# Designing a minibinder for a DUF559 domain-containing protein

Target sequence: MVGELGFIPEYRFDEKRRWRFDFANPELRIAIEIEGGVWTHGRHTRAIGYRNDIEKYNSATIAGWRVLRFLPEELSTTRPLMMINQLIQQL

Starting binder: QETEEEEVFRLIFYFALNFRSPKRLERALKRLRAAGRAELPPEYEDRLKDLAARLLADPEAFMRSPLSEEDIEALRALMEAKEELEQ

Predicted starting complex, target first:
């Protein structure tokens, strides 16, 4: 069954840690992350971000979220939408 | 550090993700009008309806299409209004 709320931008799924998904459907527990800026950060900053992402995504998985991750350049194609539809069809 | 190009891609993606059919857009616009506090200008609603028709007709072309500044403004207004309604 498809949810009534659709996908909400900048969805905060953990109030204490201030973690957000770029988009999320909370009724379906599907989250979408657009992975930009990876090569624009310095090595030290990237290590800090990497550690935080591990904790964030493990926490999301434990809370029952299904997270899909896409690169910004993929957004000019239909591939992300096709993959999201595939996931929705399995629910 | 989001660039303007990245913002535009996100707006296009948001629209395509939520308004795959003109009927879904019409329901969203009806809800915004009924709520009263997040109502969109009529010219923005017209632009959004055209965008939904373009998306339905050819999704691949839609995702690649450059948008006018007016289309971008209408998308921003829609996303902000929907966020406000969900308060």

All structures and outcomes here are computed predictions, not measurements, and real binding may differ.

## Trial 1

Q: Binder Arg31, in helix 2, has no lasting contact with the target. Does R31E lose or gain predicted affinity relative to the starting design?

A: Neither, so the start remains the baseline. Glu31 also stays clear of the target, which probably explains why reversing the charge matters little.

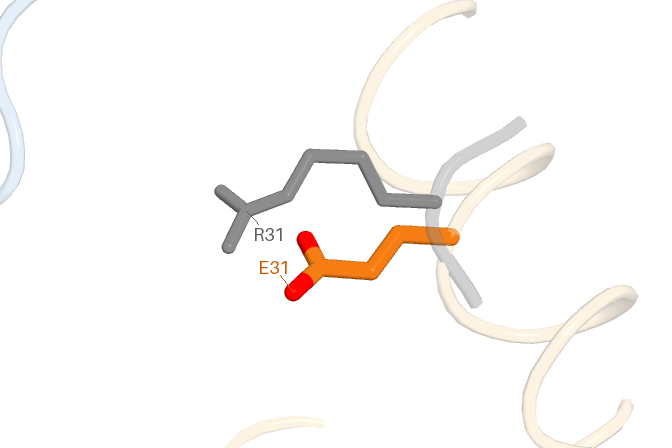
R31E, with no target residue near enough to draw; close-ups show old side chains in gray, new ones in orange and target residues in blue. Throughout, dashed lines are the polar contacts of just the one model drawn; the discussion ignores those that don't recur across predictions.

## Trial 2

Q: Binder Phe13, in helix 1, nestles among target Phe23, Ile32, Leu75, Pro80, Leu81 and Ile84. Does F13L reduce affinity?

A: Yes, predicted affinity falls. Leu13 only grazes target Ile34 and Leu75, and binder Leu17 and Met63 lose contacts too. This hydrophobic patch likely needs the broad aromatic ring to fill it.

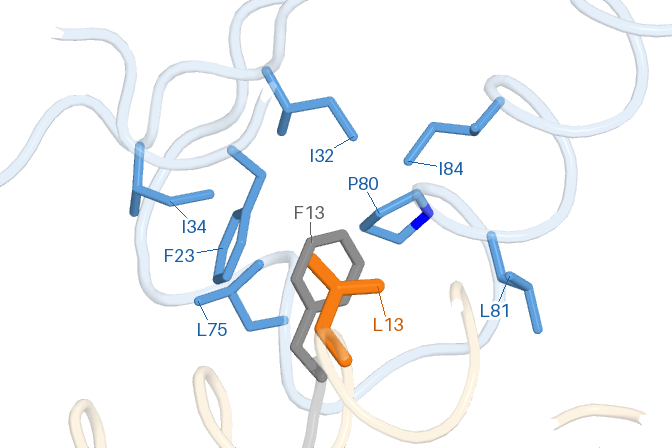
F13L with target Phe23, Ile32, Ile34, Leu75, Pro80, Leu81 and Ile84.

## Trial 3

Q: Binder Leu55, in helix 3, lies off the interface. Would L55A make a stronger or weaker candidate?

A: Neither; the prediction is about equivalent. Ala55 is also off the interface, and binder Leu17 loses touch with target Phe23 at no evident cost.

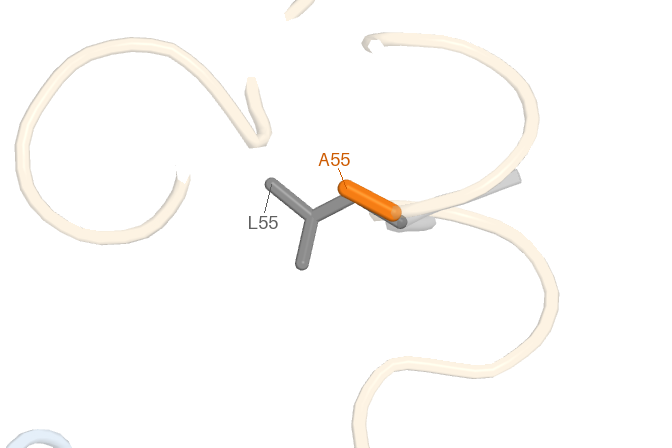
L55A, with no target residue close enough to show.

## Trial 4

Q: Binder Phe13 and Leu17 share the hydrophobic patch around target Phe23. Binder Arg24 skims target Gly3, Glu4 and Gly6, and binder Glu86 rests on target Ile8. Does F13I+L17M+R24H+E86D lose or gain affinity?

A: It is predicted to lose a great deal, and no reliable binding arrangement emerges. Altering both central hydrophobic residues is a plausible cause, but no single change can be blamed.

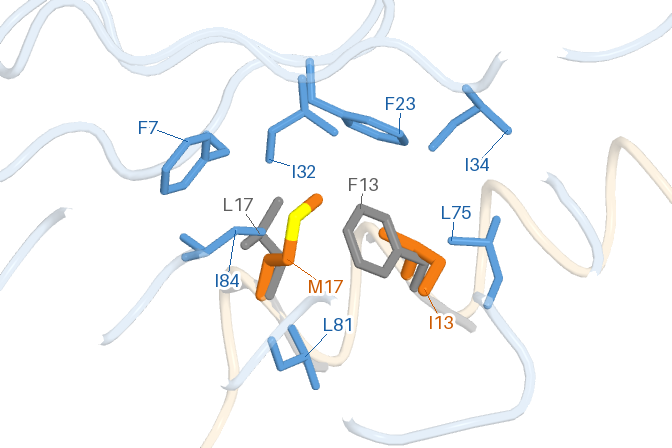
L17M and F13I laid onto the earlier design's pose, near target Phe7, Phe23, Ile32 and Leu81.

## Trial 5

Q: Binder Leu17, a helical turn from Phe13, lies against target Phe7, Phe23, Ile32, Leu81 and Ile84. Does L17S reduce affinity?

A: Yes, predicted affinity drops sharply. The binder docks differently, with Ser17 retaining only target Phe23. A small polar side chain probably cannot anchor the helix on this greasy surface.

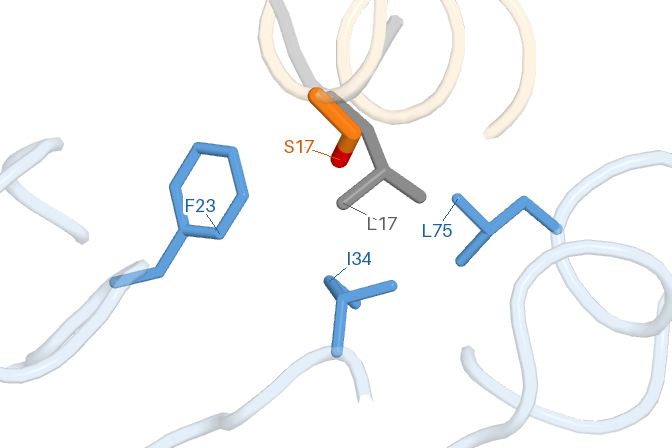
L17S, with the old binder laid onto the new pose, near target Phe23, Ile34 and Leu75.

## Trial 6

Q: Binder Glu86, at the end of helix 5, touches target Ile8. Would E86P make a stronger or weaker candidate?

A: Neither, as modelled. Pro86 gives up that contact, suggesting it contributes little, and so near the terminus proline has little helix to disrupt.

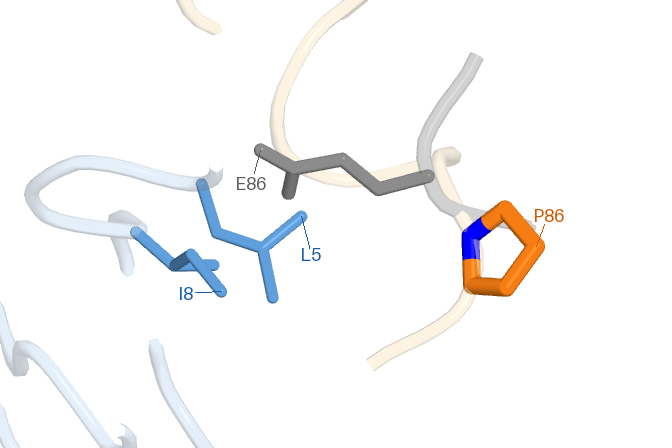
E86P with target Leu5 and Ile8.

## Trial 7

Q: Binder Phe9 meets target Leu75, Arg10 forms a salt bridge with target Asp22, Ala16 grazes target Leu81, and Met79 touches target Pro9. Does F9M+R10K+A16R+M79E lose or gain affinity?

A: Neither is predicted, so the baseline stands. On the binder, Met9 meets target Pro72, Lys10 keeps the salt bridge, and Glu79 still touches target Pro9. Binder Arg16 lies against target Leu81 and hydrogen-bonds to the target backbone at Leu75 and Thr77. Binder Phe13, Leu17 and Glu60 lose contacts, so gains and losses may cancel.

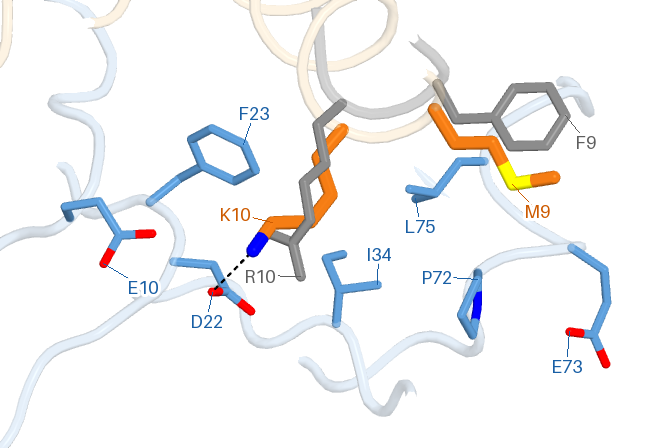
R10K and F9M with target Asp22, Phe23, Ile34, Pro72 and Leu75.

## Trial 8

Q: Binder Ile12, in helix 1, makes no consistent target contact. Does I12R reduce affinity?

A: No, predicted affinity rises, and I12R joins the baseline. Arg12 hydrogen-bonds to target Ser76. Its length and polar tip probably suit the rim of the hydrophobic patch, where isoleucine's side chain cannot form such bonds.

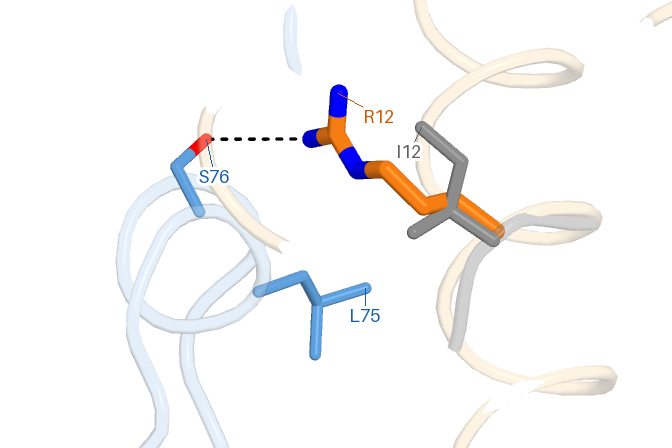
I12R with target Leu75 and Ser76.

## Trial 9

Q: Binder Tyr14, in helix 1, leans on target Pro9 and Phe23. Would Y14N make a stronger or weaker candidate?

A: Weaker, by prediction. Asn14 keeps target Phe23 but loses Pro9, and binder Phe9 and Glu86 also lose contacts. New contacts from binder Arg10 and Asn18 apparently cannot make up for the missing ring.

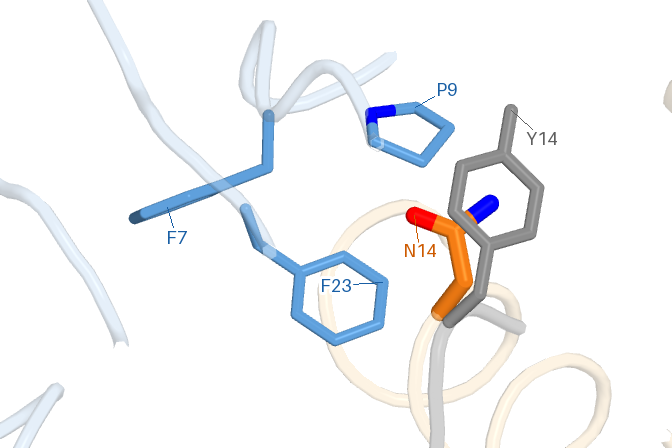
Y14N with target Phe7, Pro9 and Phe23.

## Trial 10

Q: Binder Phe13 and Leu17 fill the hydrophobic patch, Arg24 brushes target Glu4, Leu5 and Gly6, and binder Glu60 touches target Thr78. Does F13L+L17F+R24M+E60S lose or gain affinity?

A: It loses predicted affinity. The binder shifts: its Leu13 and Phe17 both meet target Phe23 and Leu75, its Met24 is disengaged, and its Ser60 lands on target Ile8. Exchanging the two hydrophobic side chains may spoil their fit, though the changes are not separated here.

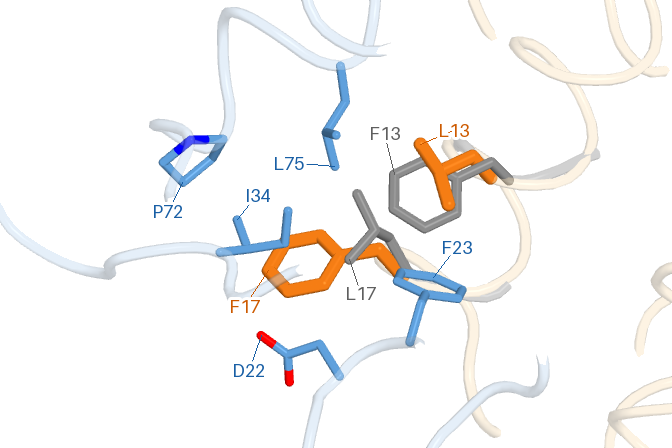
L17F and F13L, with the old binder laid onto the new pose, near target Phe23, Ile34, Pro72 and Leu75.

## Trial 11

Q: Binder Arg10 pairs with target Asp22, and binder Glu60 touches target Thr78; binder Glu5 and Gln87 have no regular target partners. Does E5S+R10Q+E60Q+Q87H reduce affinity?

A: Yes, predicted affinity falls steeply. Binder Gln10 only skims target Asp22, Phe23 and Ile34, and binder Arg12 loses its hydrogen bond. Gln60 keeps its contact, while Ser5 and His87 add none. The lost salt bridge is the likeliest cause, but R10Q is not tested alone.

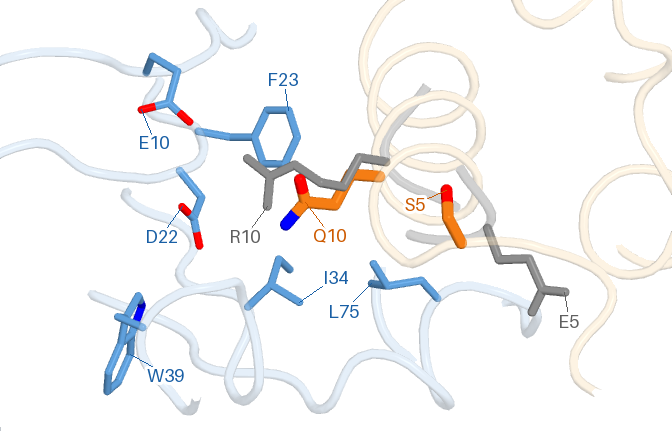
R10Q and E5S with target Glu10, Asp22, Phe23, Ile34 and Trp39.

## Trial 12

Q: Binder Glu6, in helix 1, lightly brushes target Gly37 and Trp39. Would E6Q make a stronger or weaker candidate?

A: Neither; modelled binding is similar. Gln6 makes no lasting contact, suggesting that neither the charge nor those faint contacts matter much.

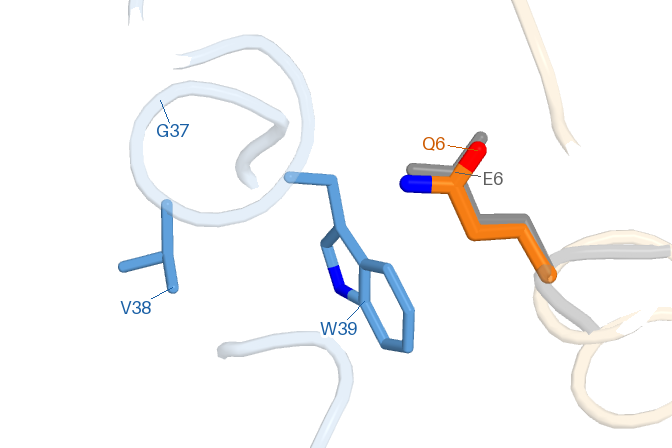
E6Q with target Gly37, Val38 and Trp39.

## Trial 13

Q: Binder Phe9, in helix 1, sits against target Leu75. Does F9Y lose or gain affinity?

A: Neither gain nor loss is predicted. Tyr9 reaches target Pro72 as well as Leu75, but extra contact here seems to bring no benefit.

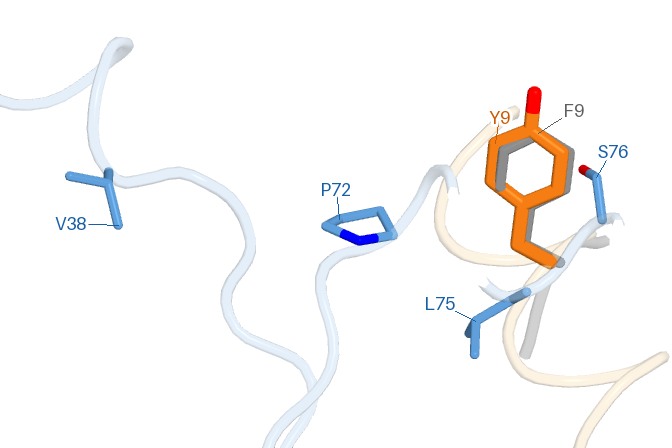
F9Y with target Val38, Pro72, Leu75 and Ser76.

## Trial 14

Q: Binder Ala16, in helix 1, just reaches target Leu81. Does A16K reduce affinity?

A: Yes, the predicted decrease is large. Lys16 presses against target Leu81, while binder Arg12, Phe13 and Leu17 lose target Ser76, Leu81 and Phe23, respectively. Lysine may disturb its neighbours without compensation. Size or charge alone is an incomplete explanation, since arginine, with its backbone hydrogen bonds, is tolerated among the changes of trial 7.

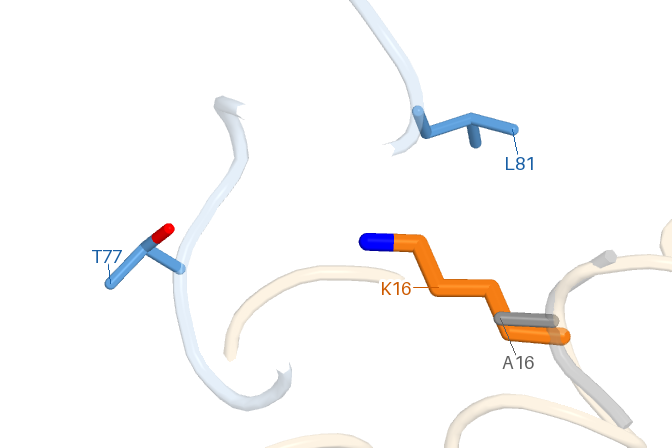
A16K with target Thr77 and Leu81.

## Trial 15

Q: Binder Thr3, in the opening loop, has no stable target contact. Would T3D make a stronger or weaker candidate?

A: Neither; expected binding is much the same. Asp3 finds no partner either, which probably leaves the added charge with little to do.

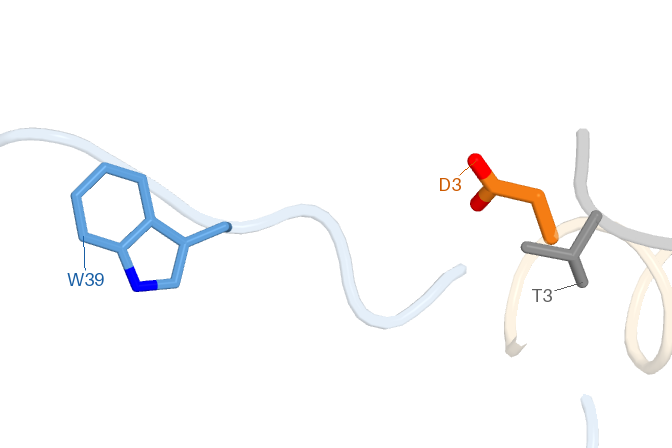
T3D with target Trp39.

## Trial 16

Q: Binder Phe9 touches target Leu75, and binder Tyr14 covers target Pro9 and Phe23. Binder Pro59 grazes target Thr78, and binder Glu86 meets target Ile8. Does F9M+Y14K+P59L+E86F lose or gain affinity?

A: It loses heavily in the prediction. Binder Lys14 keeps tyrosine's partners and Leu59 meets target Thr78 and Leu81, but binder Met9 makes only faint contacts and Phe86 no lasting ones. Binder Arg12 loses its hydrogen bond, and Met79 leaves target Pro9. Replacing a ring with a charge beside nonpolar residues may be costly, though nothing isolates that change.

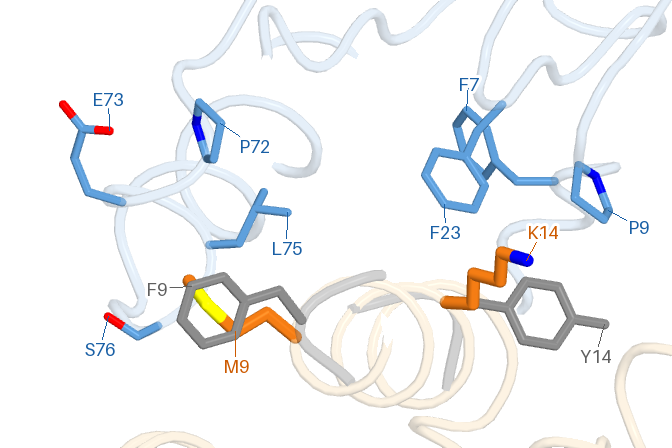
F9M and Y14K with target Pro9, Phe23, Pro72 and Leu75.

## Trial 17

Q: Binder Phe9 still rests on target Leu75. Does F9G reduce affinity?

A: No, predicted affinity increases, and F9G enters the baseline. Gly9 scarcely reaches target Leu75. Binder Lys82 gains a hydrogen bond to the backbone of target Leu5, while binder Arg12 loses its bond to target Ser76. Removing bulk may let the binder settle better, but the contacts do not clearly explain the gain.

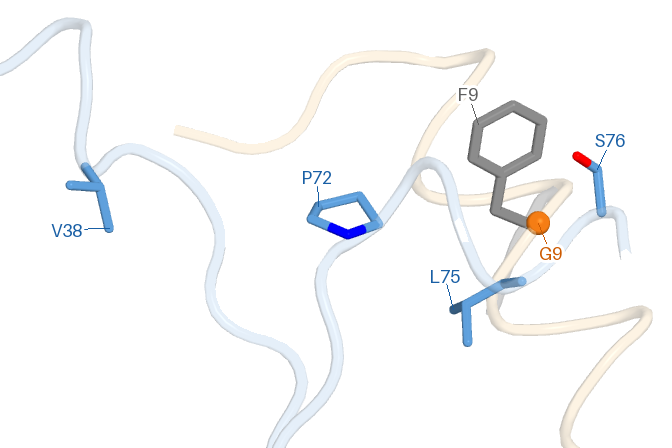
F9G with target Val38, Pro72, Leu75 and Ser76.

## Trial 18

Q: Binder Tyr14 covers target Pro9 and Phe23. In binder helix 5, Lys82 bonds to the backbone of target Leu5, Glu83 touches target Pro9 and Glu10, and Glu86 meets target Ile8. Would Y14F+K82R+E83H+E86A make a stronger or weaker candidate?

A: Stronger, as predicted, and all four changes are kept. Each new residue retains the same partners, while binder Arg24 loses a contact with target Val2, so contacts alone do not explain the result. Less negative charge near target Glu10, or a less polar ring against target Phe23, may help, but no change can be credited individually.

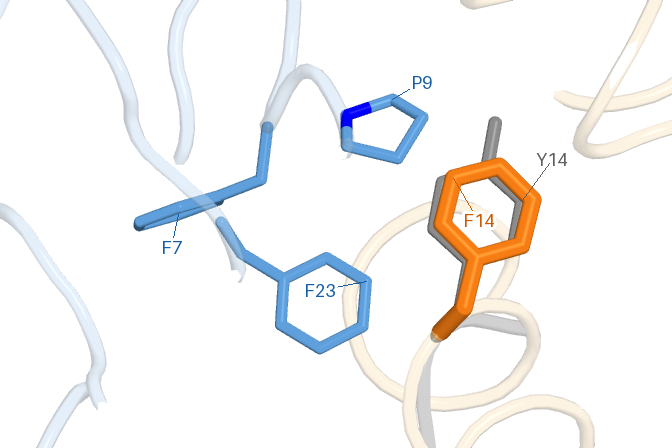
Y14F with target Phe7, Pro9 and Phe23.

## The resulting design

The best design carries F9G+I12R+Y14F+K82R+E83H+E86A and is predicted to bind far better than the start.

Final sequence: QETEEEEVGRLRFFFALNFRSPKRLERALKRLRAAGRAELPPEYEDRLKDLAARLLADPEAFMRSPLSEEDIEALRALMEARHELAQ

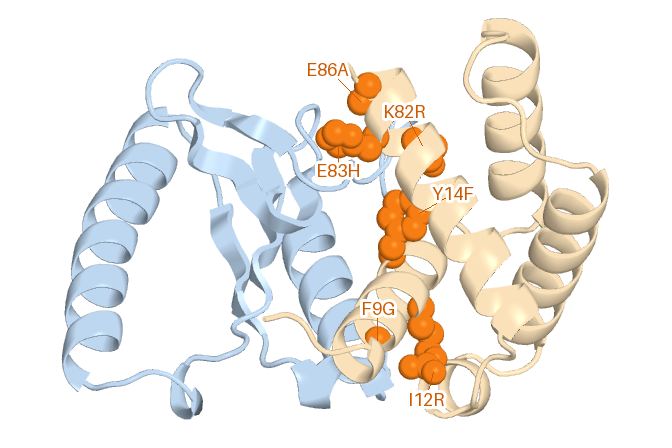
The final complex, with the target pale blue, the binder pale orange and side chains that differ from the start as orange spheres.

## What this target wants

The predictions favor a helix that lays hydrophobic side chains across target Phe23, Ile32, Leu81 and Ile84. Binder Phe13 and Leu17 carry this core, supported by an aromatic ring at position 14 against target Pro9 and Phe23. A positive residue at binder position 10 appears to suit target Asp22; the final Arg10 also pairs with target Glu10.

Around the core, the predictions favor glycine at binder position 9 and arginine at 12, although the latter's hydrogen bond does not persist. Binder Asn18, Arg24 and Arg82 hydrogen-bond to the target's loop backbone at Phe7, Gly3 and Leu5, respectively, while binder Glu60 and Met63 rest against target Thr78. Binder Phe14, Arg82, His83 and Ala86 are favored as a group.

The predictions argue against shrinking binder Phe13, putting small polar residues at 14 or 17, placing lysine at 16 and, less certainly, neutralizing position 10. The single changes tried at binder positions 3, 6, 31, 55 and 86 make little predicted difference.